A surface of exposed hydrophobic side chains bordered by polar loops poses a double problem: a binder must cover the nonpolar groups closely while offering hydrogen bonds to the polar groups it shields from water. Here that surface belongs to a WD40 repeat domain-containing protein from Nostocales, and the binder is a nanobody. The structures are computed, so every effect on binding is a prediction rather than a measurement.

The target sequence, possibly one domain of the protein, is: MVNSVAFSNDGRMLASGSYDKTIKLWEVATGKEICTLSHFAQVHSIAFSPDGNWLAAGDDRGNIKIWRRS

The starting nanobody is: QVQLQESGGGLVQAGGSLRLSCAASGSTSSIIYTGWYRQAPGKEREQVAGITSRGRTFYADSVKGRFTISRDNDTVYLQMNSLKPEDTAVYYCAAIAISRYRSGSPNFYWGQGTQVTVSS

A model of the two together, with the target as the first chain:
């Protein structure tokens, strides 16, 4: 099964995958969307780095993309 | 829809304890996270503690070792020990749910808040 959500280690951010092949980042304290990341097939897995500055996601075709918080 | 009801707030002397409860009702099987947040006058709302549906917990540094979050079915508790005047705030329960209807998009739900006042 696809796991389309991940929490940062400090619990302050949530990453969620969408059927529209995007990943959205959310500020948990406010419910506000921080940004939308695109260019994936259906997302299987999402992970933050321990410090929360990097996000990695894998799709069902074996592609892995990495983003850095600016 | 998820509805959240906080209880357990009140007035307590510094060094004392309170236990907050957050009872969830409605579509509670969709909840993936429940958290406690607080807002003091003139300050931004901040995360205090959270717990995922799988039991992973999170704490703000300012409360580690003093506060404990736990879950029993649809009720999430915040045990607050060794309370300090700076813990004075309105405490809000919040839940994040993933709706099957809106696949992949979380919904955020908030309670109305319960006042905690810690006197010195």

Numbering is sequential along each chain and follows no antibody scheme. Initially, binder I32, Y33, T52 and F58 gather around target F7, while I96, P106 and F108 in CDR3 cover the patch formed by target L14 and W26. Each mutant is compared with the reference, the best design so far.

The first mutant combines I32→L, Y33→S, T52→D and F58→L, and is predicted to bind far more weakly. All four original residues touch target F7, and F58 also lies against the target loop from N9 to G11. The mutant cannot be placed reliably, but removing two rings and adding a charge plausibly spoils this nonpolar cluster.

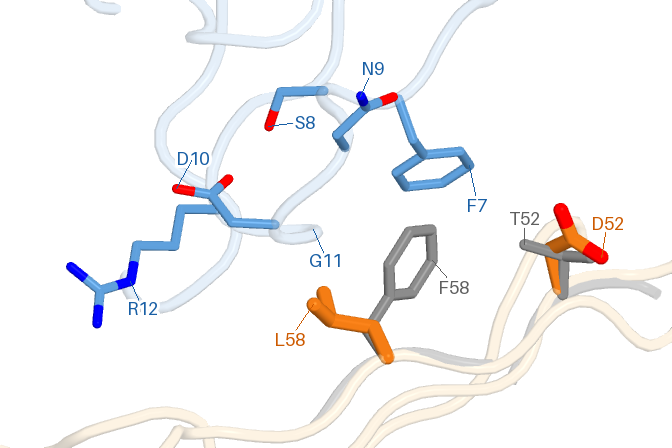
F58→L and T52→D on the reference pose near target F7 through R12, with old side chains gray, new ones orange and target residues blue. Dashes in these pictures mark polar contacts in a single prediction; the text goes by what most predictions agree on, which may be fewer bonds.

R100→Y leaves predicted binding essentially unchanged. The arginine has no persistent partner, and the tyrosine only grazes target M1 and N3, apparently adding little. The starting design remains the reference.

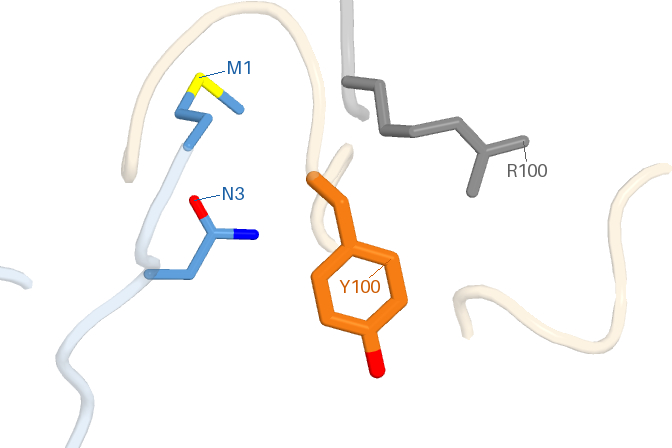
R100→Y beside target M1 and N3.

Together, Y33→H, F58→S, G104→R and P106→R underperform in silico. In the reference, the two aromatic residues meet target F7, the G104 backbone hydrogen bonds to target S16, and P106 rests on target L14 and W26. The new arrangement is uncertain, though more polar side chains probably suit these hydrophobic patches poorly.

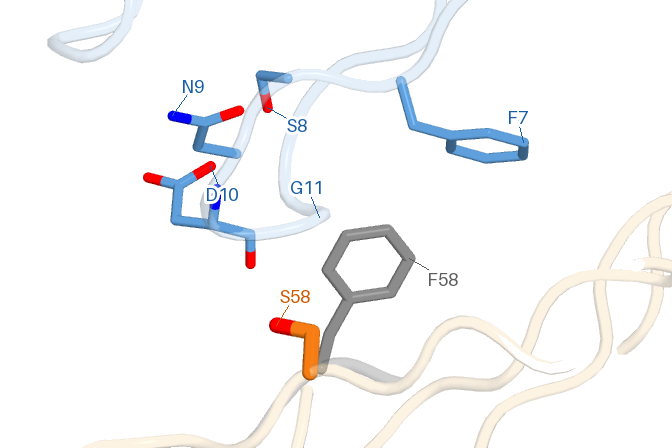
F58→S on the reference pose, near target F7 through G11.

The combination Y33→L, R56→S, G104→N and P106→V is computed to be strongly unfavorable. It alters residues that cover target F7, V28, L14 and W26 and that hydrogen bond to target N9 and S16. Without a dependable model of the complex, the loss cannot be traced to any one of them.

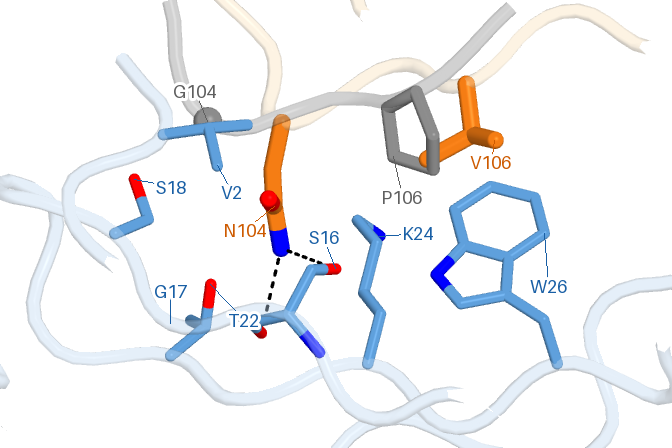
G104→N and P106→V among target residues including V2, S16 and W26.

With Y33→T, I98→F, S103→G and F108→L, the nanobody is predicted to bind more weakly. Smaller residues replace the rings that contact target F7 and W26, while a larger one replaces the isoleucine on target V5. This redistribution of bulk may impair the fit, although the mutant's contacts are unresolved.

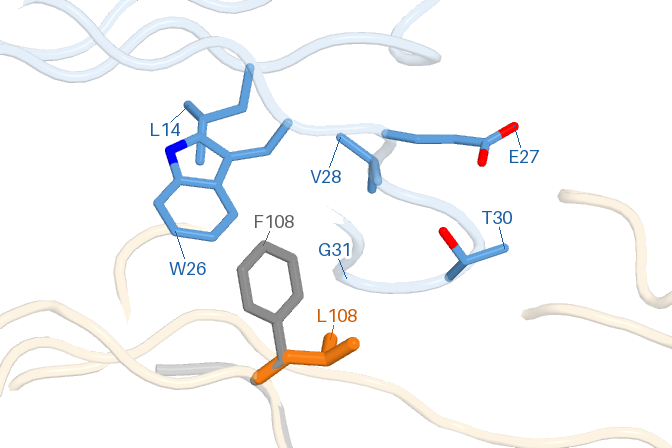
F108→L on the reference pose, near target L14, W26, V28 and G31.

A mutant carrying I32→T, Y33→W, T52→M and R56→Q underperforms in silico. Three of the original residues adjoin target F7, and R56 hydrogen bonds to target N9. No trustworthy pose emerges, so crowding by the larger side chains and lost nonpolar contact at binder position 32 are only possible explanations.

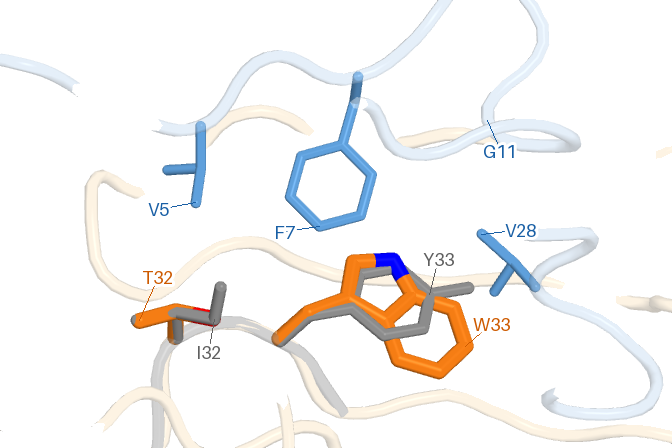
Y33→W and I32→T on the reference pose, near target V5, F7, G11 and V28.

The set I98→V, R100→Y, S105→T and F108→W is predicted to bind more tightly and becomes the reference. Like the phenylalanine, W108 contacts target W26 and G31, but it also reaches target L14 and hydrogen bonds to the backbone of target V28. An indole offers both a broader face and an NH donor, which phenylalanine lacks. The other three new residues make no steady contact, and binder positions 98 and 96 lose their packing on target V5 and V28, respectively. Tryptophan is a plausible source of the gain, but this mutant does not isolate it.

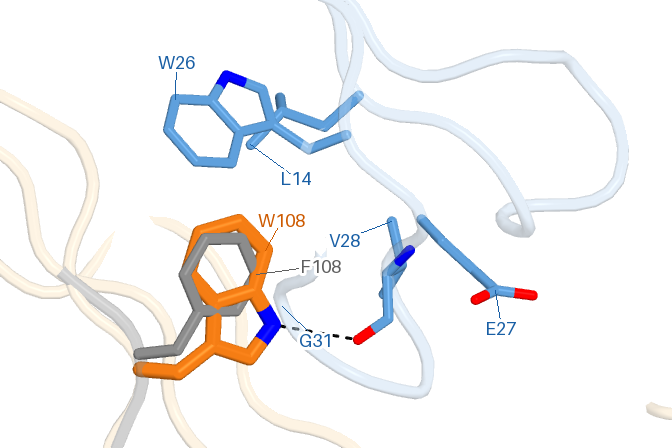
F108→W with target L14, W26, E27, V28 and G31.

Adding G104→A, T105→S and N107→R is computed to be favorable, and all three are carried forward. None of these positions has a stable partner in the preceding reference. Now A104 brushes target M1 and V2, and the restored S105 lies against target W26, while R107 remains unengaged and binder S103 loses contact with target Y19. A subtle reseating of CDR3 may be responsible.

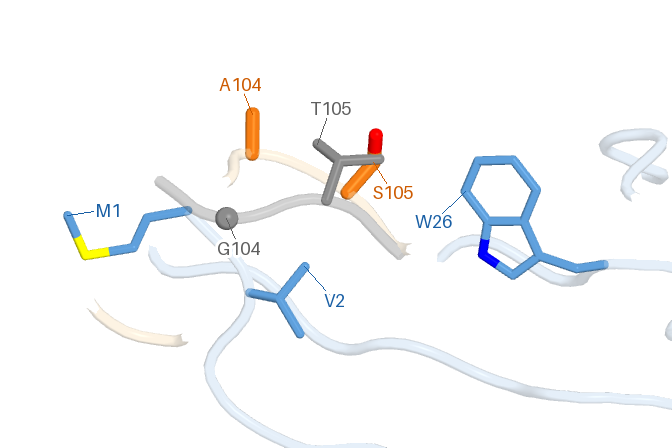
G104→A and T105→S near target M1, V2 and W26.

On its own, I32→F underperforms severely in silico. Phenylalanine keeps the isoleucine's contacts with target V5 and F7 and adds target L14, yet binder S105 parts from target W26. The rigid ring may displace neighboring parts of the interface. A side chain that touches more of the target does not necessarily fit it better.

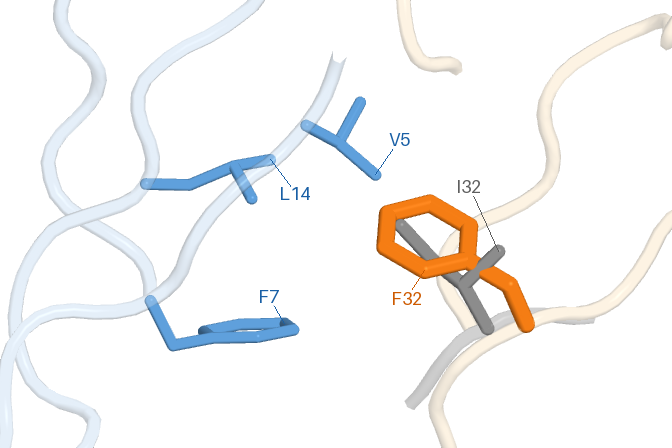
I32→F with target V5, F7 and L14.

The V98→D mutant is predicted to bind much more weakly. In the current reference, V98 has come to rest against target V2. Aspartate yields no reliable pose, but a likely cost is stripping water from a carboxylate beside a hydrocarbon side chain that cannot compensate it.

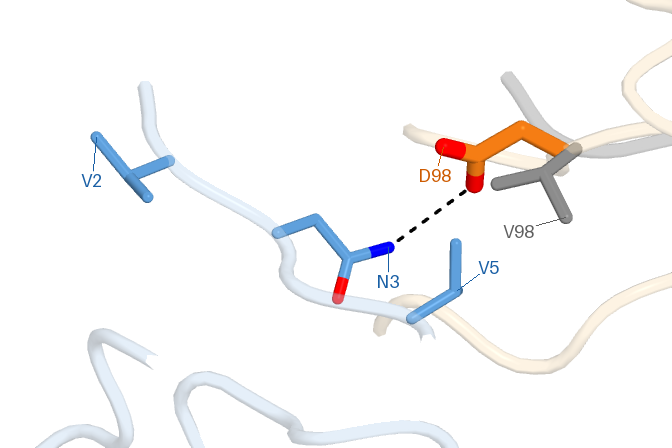
V98→D near target V2, N3 and V5.

Combining Y100→R, A104→G, P106→V and W108→F is computed to be highly unfavorable. Binder position 100 loses the contact it now has with target N3, and position 104 no longer skims target M1 and V2. Where proline spans target L14, S16 and W26, valine retains only W26. F108 still packs against the target but gives up L14 and the hydrogen bond to V28. Binder I96 regains target V28 as S105 loses target W26, and the net thinning of CDR3 contacts probably explains the result.

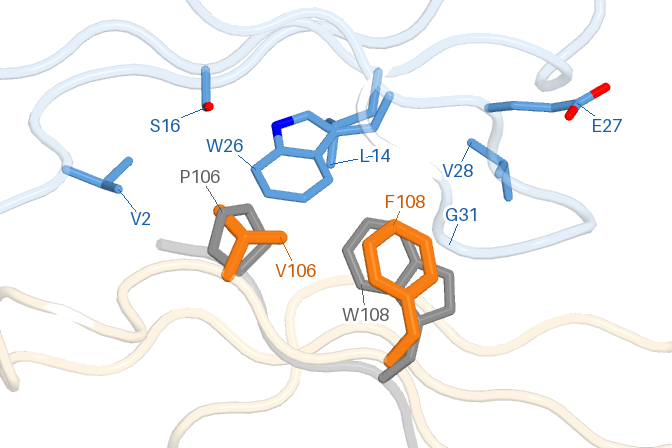
W108→F and P106→V among target residues including L14, S16, W26 and V28.

The mutant with R56→N, A104→Y and P106→Q underperforms by a wide margin in silico. Its binding mode is uncertain. The shorter asparagine may fail to reach target N9, tyrosine may be too bulky beside target M1 and V2, and glutamine sacrifices the compact ring that sits on target L14, S16 and W26.

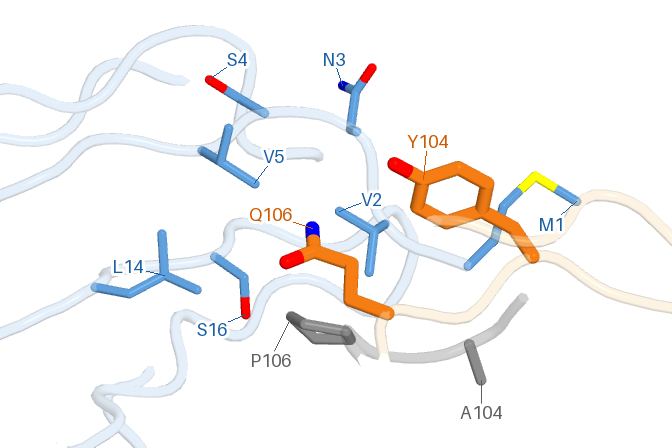
P106→Q and A104→Y on the reference pose, near target M1 through V5, L14 and S16.

W108→R alone is predicted to weaken binding greatly. The tryptophan covers target L14, W26 and G31 while bonding to the V28 backbone. Arginine can also donate hydrogen bonds, but it is charged and flexible, and the mutant has no well-defined placement. This patch appears to need a broad nonpolar surface, for which a donor is no substitute.

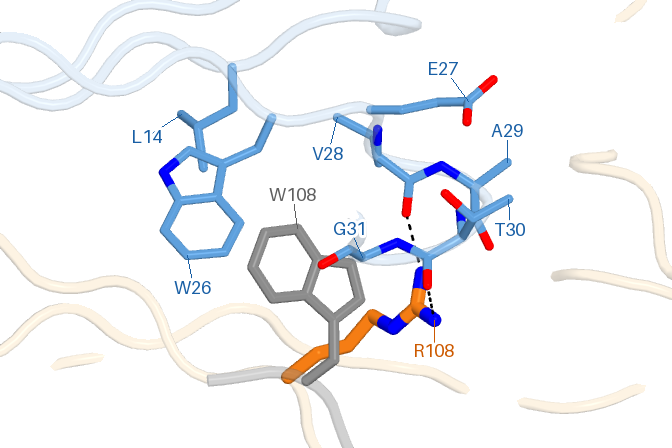
W108→R near target L14 and W26 through G31.

Introducing T52→I, Y100→P, S105→A and P106→R is computed to be very unfavorable. The original residues contact target F7, N3 and the W26 patch, and their replacements cannot be located with confidence. Adding one proline and removing another could reshape CDR3, since proline restricts the backbone.

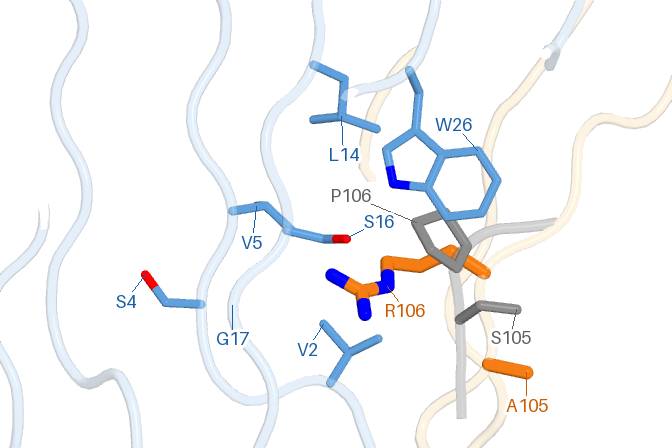
P106→R and S105→A on the reference pose, with target residues including L14, S16 and W26.

The S99→E mutant outperforms the reference in silico and replaces it. Neither serine nor glutamate holds a contact with the target, but their neighbors gain several. Binder Y100 now packs against target S4, and Y101 forms a backbone-to-backbone hydrogen bond with target V2 as well as a hydrogen bond to target N3. The effect seems indirect, perhaps through a loop conformation that aligns CDR3 with the start of the target chain.

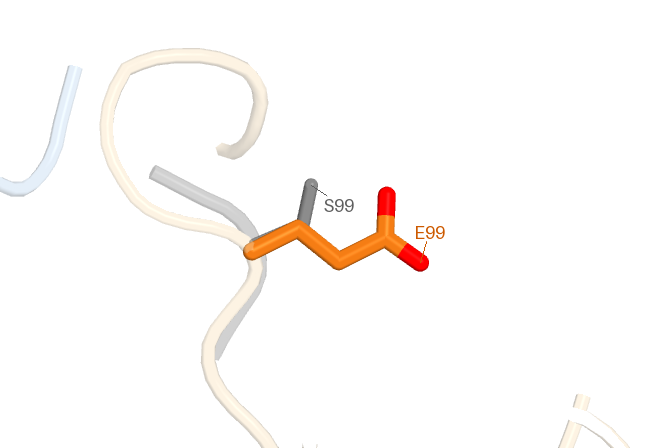
S99→E, with no target residue near enough to be drawn.

With S103→W, binding is predicted to be far weaker. The serine's backbone hydrogen bond to the backbone of target V2 gives way to tryptophan packing on target M1. Binder I32 gains target L14, but Y100 loses target S4 and Y101 loses its bonds to target V2 and N3. The bulky ring probably pulls the loop out of register, suggesting that side chain size matters even where the backbone makes the contact.

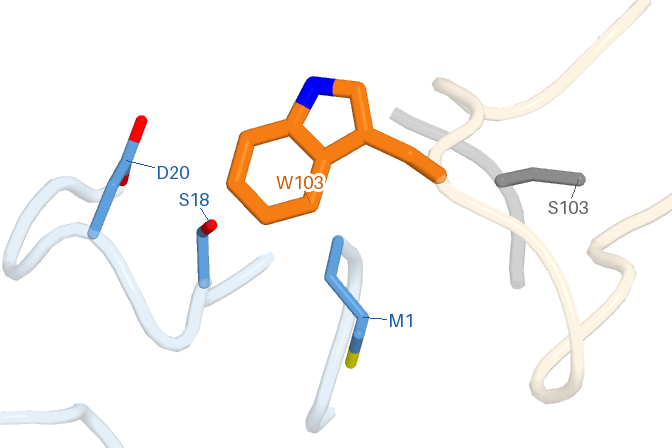
S103→W near target M1, S18 and D20.

The best design overall carries I98→V, S99→E, R100→Y, G104→A, N107→R and F108→W. It is predicted to bind far more tightly than the starting nanobody, with moderate confidence in the modeled interface.

Its sequence is: QVQLQESGGGLVQAGGSLRLSCAASGSTSSIIYTGWYRQAPGKEREQVAGITSRGRTFYADSVKGRFTISRDNDTVYLQMNSLKPEDTAVYYCAAIAVEYYRSASPRWYWGQGTQVTVSS

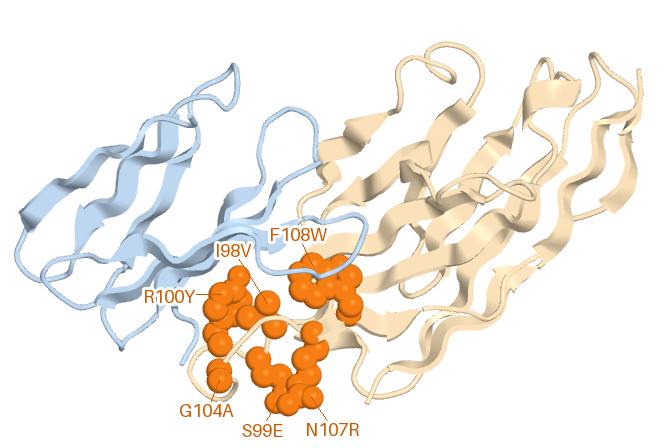
The final complex, with the target pale blue, the binder pale orange and side chains that differ from the start as orange spheres.

The predictions favor a binder that covers two hydrophobic patches and pairs with the adjoining backbone. Around target F7, they favor retaining aliphatic I32, small T52 and aromatic Y33 and F58, with Q47 and R56 hydrogen bonding to the nearby target loop; of these, only I32 is tested alone. On target L14 and W26, they favor compact P106 and a tryptophan at 108 that also bonds to the target V28 backbone. Along target V2 through V5, the preferred CDR3 has nonpolar V98, tyrosines at 100 and 101, and small S103, apparently supported by E99. The changes to avoid are aromatic bulk at binder positions 32 and 103, charges such as aspartate at 98 or arginine at 108, and replacement of several core contact residues at once.